Edits to a minibinder against a Tetrabaena socialis DM2 domain-containing protein

The target is the DM2 domain-containing protein from Tetrabaena socialis.

Target sequence: MRRSIWEQDTQCAISDQLADFLHISRGTRISRVAVTRLINEYIKARNLRDPQDRYKILPDKGLADLFGATTGVTFFNYQKFLTAHFLSRPTIFQSRTVDR

Starting binder sequence: NSLEEFKKALKKAFEDFKKELKEKGLSVEDIPVLKEWYDMALEIFPKDENKQEEILKMFKEGASEYLDLVEKELKNQ

The two are predicted to dock like this:
């Protein structure tokens, strides 16, 4: 029996940089979905979309430092720039078999 | 192409991806970012046909890339 990945608490340890960016306590575990929602809110609040090609993101300094990229960033591709900030696999992904 | 043709192509891409998720035992309700991408693409409808094709391509590539991330995580079960 396999439950939905998102229903099974996909929270991960995250980098201190990501935690600080999100204004949450260092050591907080959080899911990629929740992080994505917060980053999308940040982008909207700070008007970081290209006014001509609104699917493109024009990162400010903080977001650019977080992504490690300032060009070629879109709403559709930025997930790959977040992966380095997820420091452990979600607990649910490891619960099937403890790797020993 | 027209707004309606773009919407139709985008909806088809979204439905195809939902079908792929179902075949893998996942649900679109578990990937809310995909709905946000779909709504974003509809909101920013470009008049230039080349840009319409580029947005559709980026939606499909982004969805495929995200599914790959999910699949890697599931395969560690």
């Amino acid at each position: 029996m396999r439950r939905s990945i998102w229903e099974q608490d996909t929270q991960c340890a995250i980098s201190d940089q990501l935690a600080d960016f999100l204004h949450i306590s260092r050591g907080t575990r959080i899911s990629r979905v929740a992080v994505t929602r917060l980053i999308n809110e940040y982008i909207k609040a700070r008007n970081l979309r290209d006014p001509q090609d609104r699917y493109k993101i024009l990162p400010d300094k903080g977001l650019a430092d977080l992504f490690g990229a300032t060009t070629g960033v879109t709403f559709f591709n930025y997930q790959k720039f977040l992966t380095a900030h997820f420091l452990s696999r979600p607990t649910i992904f490891q619960s099937r078999t403890v790797d020993r | 192409n027209s707004l309606e043709e773009f919407k139709k192509a985008l909806k088809k891409a979204f439905e195809d991806f939902k079908k792929e998720l179902k075949e893998k035992g996942l649900s679109v309700e578990d990937i809310p970012v995909l709905k946000e991408w779909y709504d974003m693409a509809l909101e920013i409808f470009p008049k230039d046909e080349n840009k319409q094709e580029e947005i559709l391509k980026m939606f499909k590539e982004g969805a495929s890339e995200y599914l790959d991330l999910v699949e890697k995580e599931l395969k560690n079960q």

Every structure and outcome here is computed, and none comes from a binding measurement.

The first design carries p.Met58Ala, which is predicted to be beneficial. Met58, in binder helix 3, lies against target Tyr55 and Phe76, and alanine still reaches both rings, although binder Ile31 loses touch with target Trp6. A methyl group may simply fit this aromatic surface better than a long, flexible chain. This becomes the working design.

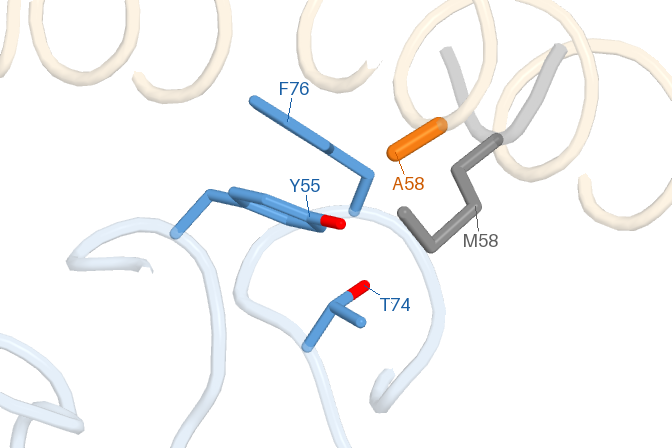
The p.Met58Ala site with target Tyr55, Thr74 and Phe76, with the old side chain gray, the new one orange and target residues blue. Only one of the repeated predictions is pictured each time, with dashes for its possible hydrogen bonds; the text goes by what most predictions agree on, which may be fewer bonds.

Together, p.Glu43Asp, p.Leu74Tyr and p.Lys75Glu are predicted to be neutral. In binder helix 2, Glu43 forms salt bridges with target Lys44 and Arg49, and the shorter aspartate keeps only the one to Arg49. In helix 3, Tyr74 finds target Arg2 where leucine had no steady partner, while position 75 stays unengaged. Loss and gain may cancel, and the edits are dropped.

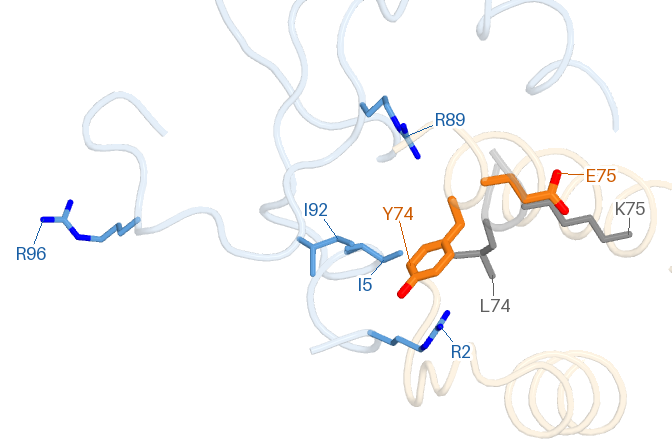
The p.Leu74Tyr and p.Lys75Glu sites with target Arg2, Ile5 and Arg89.

The combination of p.Ile44Val, p.Glu65Arg, p.Tyr66Phe and p.Leu74Phe is predicted to be severely damaging and is discarded. In the working design, binder Ile44 rests on target Arg54 and Tyr55, Glu65 pairs with target Lys80, Tyr66 meets target Trp6 and Gln79, and Leu74 is free. The variant has no reliable placement. An arginine facing Lys80 could be repelled, but no edit can be singled out.

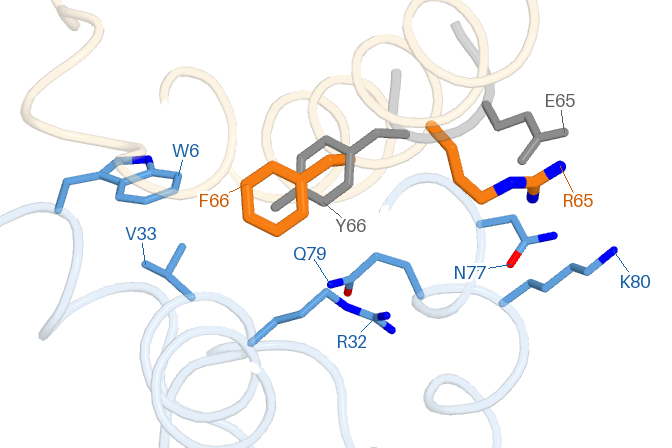
The p.Tyr66Phe and p.Glu65Arg sites with target Trp6, Gln79 and Lys80.

A design with p.Asp30Tyr, p.Val33Met and p.Ile55Tyr is predicted to be tolerated, without gain. Binder position 30 loses both a backbone hydrogen bond and an unfavorable charge pairing with target Glu7. Binder Met33 adds target Arg32 and Thr36 to valine's partners, target Val33 and Gln79. The new tyrosine at binder 55 keeps target Tyr55 but loses Phe76. As the binder shifts, its Glu54 hydrogen-bonds to target Tyr55 and its Pro32 leaves target Val33. The working design stands.

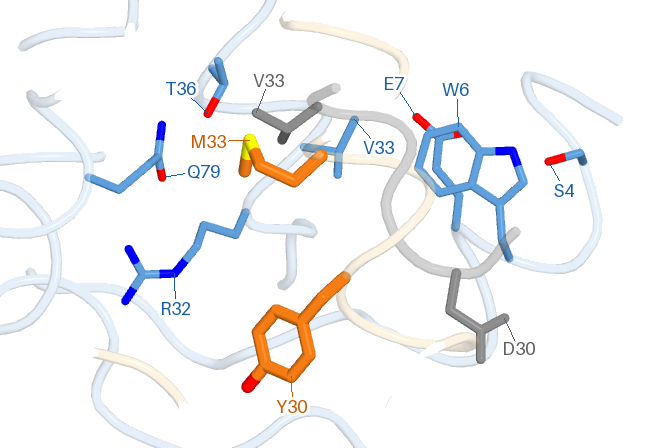
The p.Val33Met and p.Asp30Tyr sites with target Glu7, Arg32, Val33, Thr36 and Gln79.

On its own, p.Phe59Arg is predicted to impair binding greatly. Phe59, in binder helix 3, sits against target Phe76. Arginine still touches that ring, but the binder moves, plausibly because a charged group is a poor substitute for an aromatic ring in a hydrophobic contact. Phenylalanine stays.

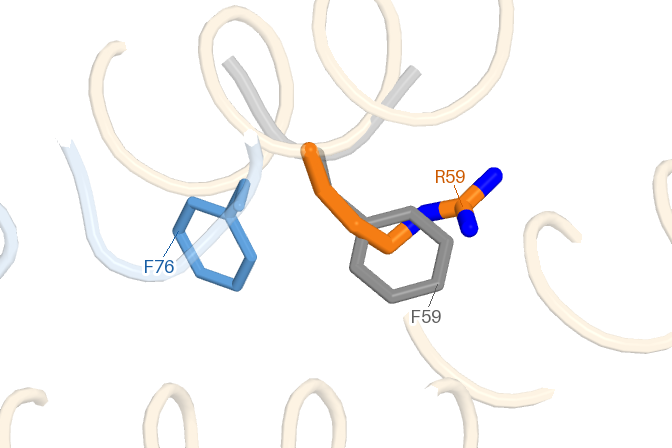
The p.Phe59Arg site with target Phe76, with the old binder laid onto the new pose.

Next come p.Glu54Asp, p.Phe59His, p.Tyr66Asn and p.Leu69Gln, which are predicted to be strongly deleterious and are not kept. Beforehand, binder Glu54 lies near the like-charged target Asp53, Phe59 meets target Phe76, and Tyr66 and Leu69 share target Trp6 and Gln79, with Leu69 also reaching Lys80. No dependable complex emerges afterward. Making these packing residues more polar probably removes hydrophobic surface, though their separate effects are unknown.

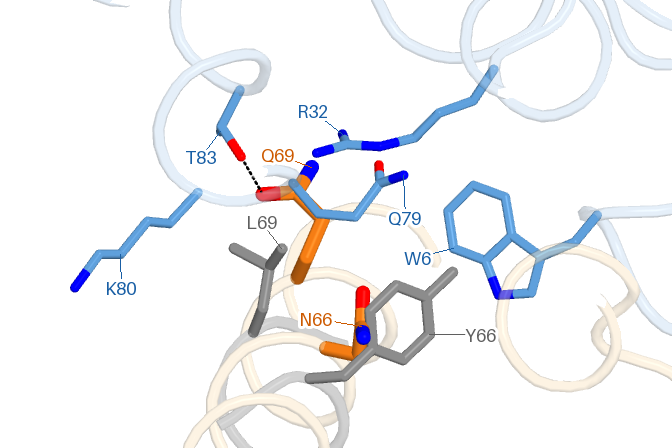
The p.Tyr66Asn and p.Leu69Gln sites with target Trp6, Gln79 and Lys80.

The single edit p.Lys51Tyr is predicted to be highly damaging. Lys51, in binder helix 3, hydrogen-bonds to the backbone of target Gln52 and forms a salt bridge with Asp53. With tyrosine, the binder cannot be placed with confidence. This target loop seems to need the lysine's positive amino group, which is retained.

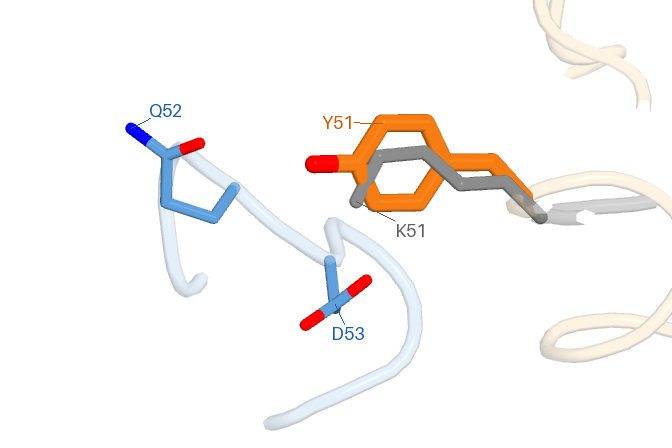
The p.Lys51Tyr site with target Gln52 and Asp53, with the variant laid onto the earlier design's pose.

In binder helix 2, p.Pro32Leu is predicted to be neutral. Proline touches target Gln8 and Val33, and leucine keeps only Val33. The binder resettles so that its Glu29 hydrogen-bonds to the backbone of target Arg32 and lies against that residue and Pro90. This end of the helix appears able to trade contacts at little cost. The edit is not adopted.

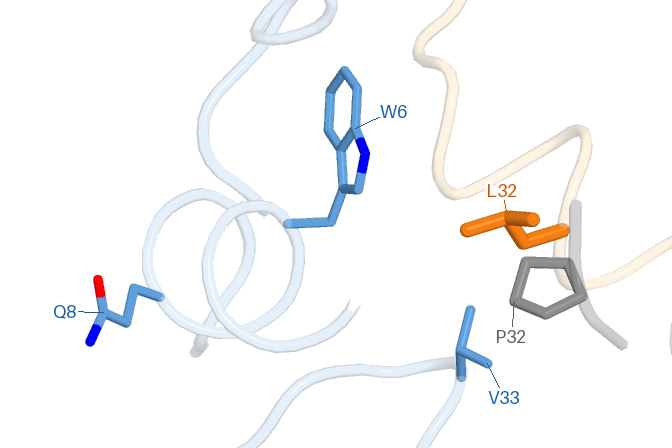
The p.Pro32Leu site with target Trp6, Gln8 and Val33.

Combining p.Val28Glu, p.Glu29Gly and p.Trp37Asn, all in binder helix 2, is predicted to be strongly advantageous. Positions 28 and 29, previously unengaged, now just graze target Arg2 and Trp6, respectively. Asn37 touches target Phe76, as tryptophan did. The pose changes, and binder Met40 gains target Lys44 and Phe76. Removing the bulky indole may let the helix seat better, but the edits are not tested separately. All three enter the working design.

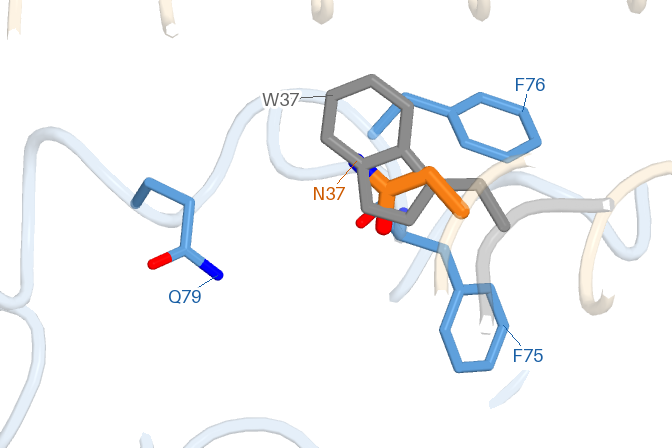
The p.Trp37Asn site with target Phe75, Phe76 and Gln79.

The set p.Glu15Leu, p.Met40Ile, p.Leu69Ile and p.Val70Leu is predicted to improve binding. Binder Ile40 keeps target Phe75 and Phe76 while giving up methionine's contacts with Asn40 and Lys44. Binder Ile69 holds target Gln79 and exchanges Thr83 for Lys80. Leu70 newly brushes target Arg32, and position 15, in helix 1, has no steady partner either way. A compact, branched side chain may suit the paired phenylalanines, but the contacts do not clearly explain the gain. All four edits are carried forward.

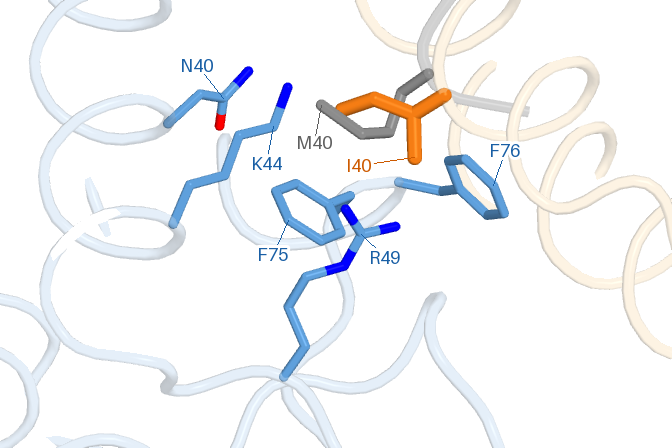
The p.Met40Ile site with target Asn40, Lys44, Phe75 and Phe76.

With p.Tyr66Leu, the effect is predicted to be deleterious. Tyr66, in binder helix 3, now lies against target Arg32 and Gln79. Leucine keeps Gln79 but meets Trp6 in place of Arg32, and binder Val33 also loses Arg32 as the pose shifts. Tyrosine's particular shape and hydroxyl-tipped ring may suit these polar side chains, and it remains in the working design.

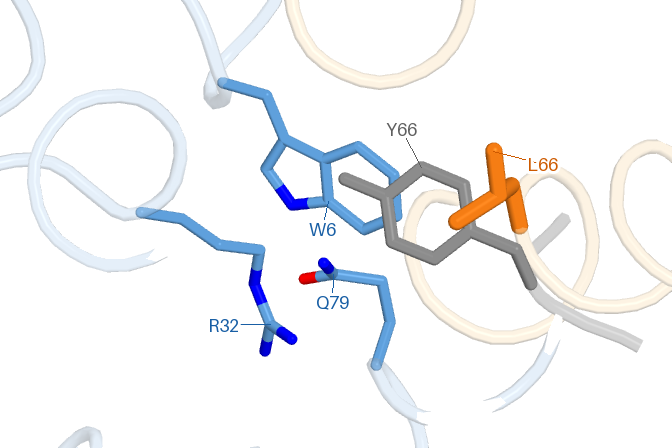
The p.Tyr66Leu site with target Trp6, Arg32 and Gln79.

Introducing p.Asp30Asn, p.Ile55Leu, p.Glu65Gln and p.Tyr66Trp is predicted to impair binding. Binder Asp30 only skimmed target Arg32, whereas asparagine hydrogen-bonds to target Ser4 and Glu7. Binder Leu55 preserves the contacts with target Tyr55 and Phe76. Gln65 loses the salt bridge to target Lys80, and Trp66 leaves target Arg32 and Gln79 for Trp6. The shifted binder gains contacts with target Trp6 and Gln8, but its Val33 loses target Arg32 and its Glu54 loses target Tyr55. The new contacts apparently fail to compensate, and the set is rejected.

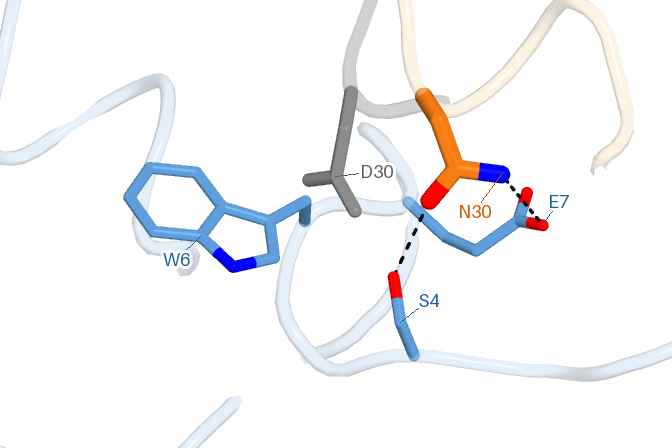
The p.Asp30Asn site with target Ser4, Trp6 and Glu7, with the old binder laid onto the new pose.

Taken alone, p.Glu65Asp is predicted to be tolerated, with no real change. The shorter acid in binder helix 3 loses the salt bridge to target Lys80 and finds no other steady partner. That bridge therefore seems to contribute little, so its loss is unlikely to explain the previous outcome by itself. Glutamate stays.

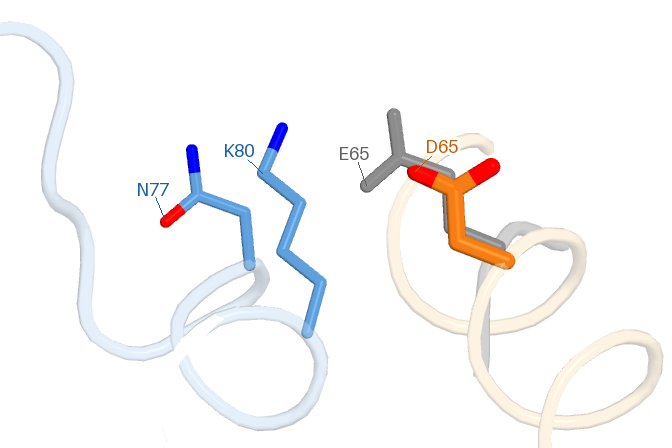
The p.Glu65Asp site with target Asn77 and Lys80.

The charge reversal p.Lys35Glu is predicted to be neutral. Neither side chain at this position in binder helix 2 makes steady contact with the target, which probably explains the indifference to charge. The working design is unchanged.

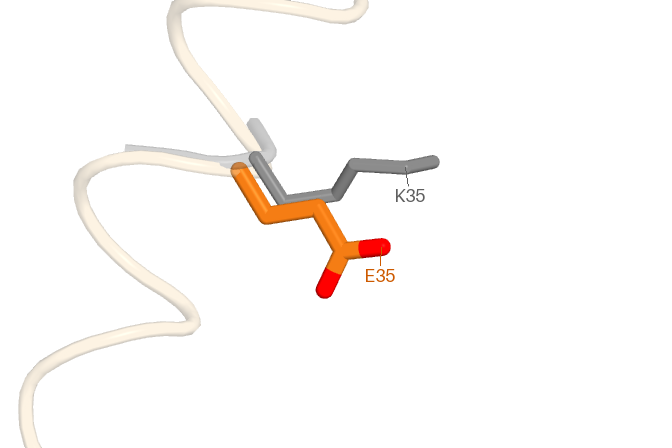
The p.Lys35Glu site, with no target residue close enough to be drawn.

For p.Gly29Trp, p.Glu36Trp, p.Ile44Gln and p.Ile55Val together, the result is predicted to be neutral. Binder Trp29 rests on target Thr10, which glycine only grazed. Binder Trp36 replaces a salt bridge to target Arg37 with packing across Val33, Thr36 and Arg37. Binder Gln44 and Val55 both keep target Tyr55 but lose Arg54 and Phe76, respectively. Among other adjustments, binder Asn37 hydrogen-bonds to the backbone of target Phe75, and Ile40 reaches target Tyr55. Added packing may offset the losses, and none of these edits is kept.

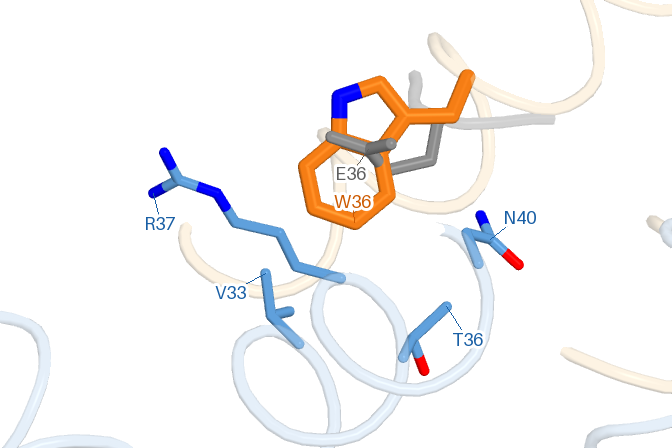
The p.Glu36Trp site with target Val33, Thr36, Arg37 and Asn40.

A design bearing p.Val33Trp, p.Lys51Tyr, p.Ala58Met and p.Glu73Trp is predicted to be severely deleterious and is set aside. Binder Trp33 keeps target Arg32 and Gln79 while swapping target Val33 for Thr36. Tyr51 lies against target Asp53 and Tyr55 without lysine's salt bridge or backbone hydrogen bond, and Met58 touches the same rings as alanine. Trp73 abandons a salt bridge to target Arg32 for Ser88, Arg89 and Pro90. The binder shifts, and its Ile40 loses target Phe76. The earlier single edits make positions 51 and 58 likely contributors, leaving the tryptophans' effects unresolved.

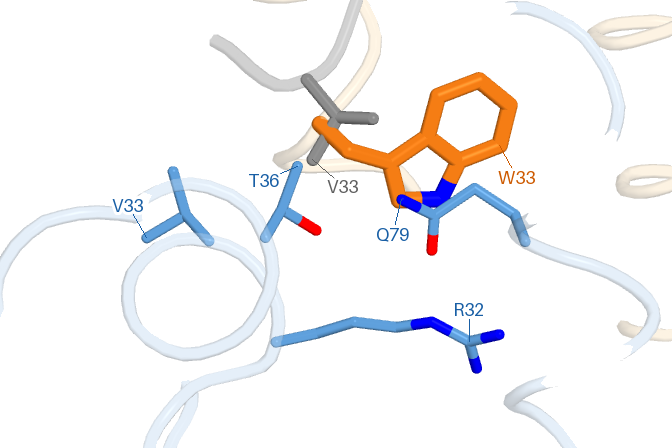
The p.Val33Trp site with target Arg32, Val33, Thr36 and Gln79.

The best design overall carries p.Glu15Leu, p.Val28Glu, p.Glu29Gly, p.Trp37Asn, p.Met40Ile, p.Met58Ala, p.Leu69Ile and p.Val70Leu. It is predicted to bind far better than the starting binder, with a confidently modelled interface.

Its sequence is: NSLEEFKKALKKAFLDFKKELKEKGLSEGDIPVLKENYDIALEIFPKDENKQEEILKAFKEGASEYLDILEKELKNQ

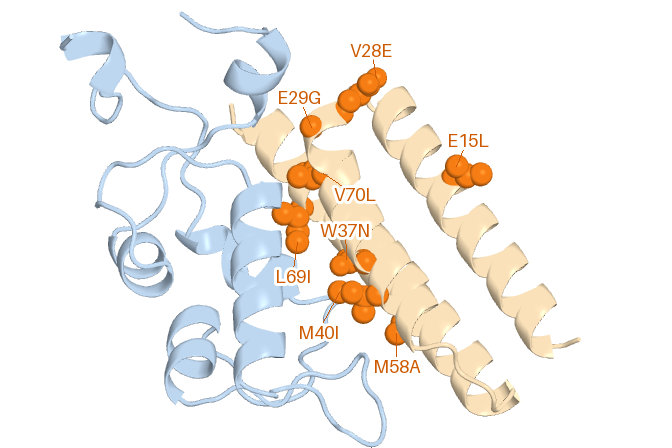
The whole final complex, with the target pale blue, the binder pale orange and side chains that differ from the start as orange spheres.

The predictions favor a close, mostly hydrophobic fit from binder helices 2 and 3 over target Tyr55, Phe75 and Phe76. Binder Ile40, Ala41, Ile44, Ile55, Ala58 and Phe59 supply it, with the clearest evidence for a small side chain at 58 and for phenylalanine over a charged residue at 59. Asparagine at 37 and isoleucine at 40 belong to favored combinations, though neither is isolated. Beside this patch, binder Lys51 provides the positive charge and hydrogen bond that target Asp53 and the Gln52 backbone appear to need.

Around target Arg32 and Gln79, the models favor tyrosine at binder 66, accompanied by aliphatic residues at 33 and 69. Every design replacing Tyr66 fares worse, although only leucine is tested alone. Binder Glu36, Glu43, Glu54, Glu65 and Glu73 pair with target Arg37, Arg49, Lys56, Lys80 and Arg32, respectively, but the bridges from 36 and 65 seem dispensable or replaceable, and binder positions 32 and 35 tolerate the substitutions tried. The predictions argue against tyrosine at 51, methionine at 58, arginine at 59 and leucine at 66, and against making several packing residues of helix 3 polar at once.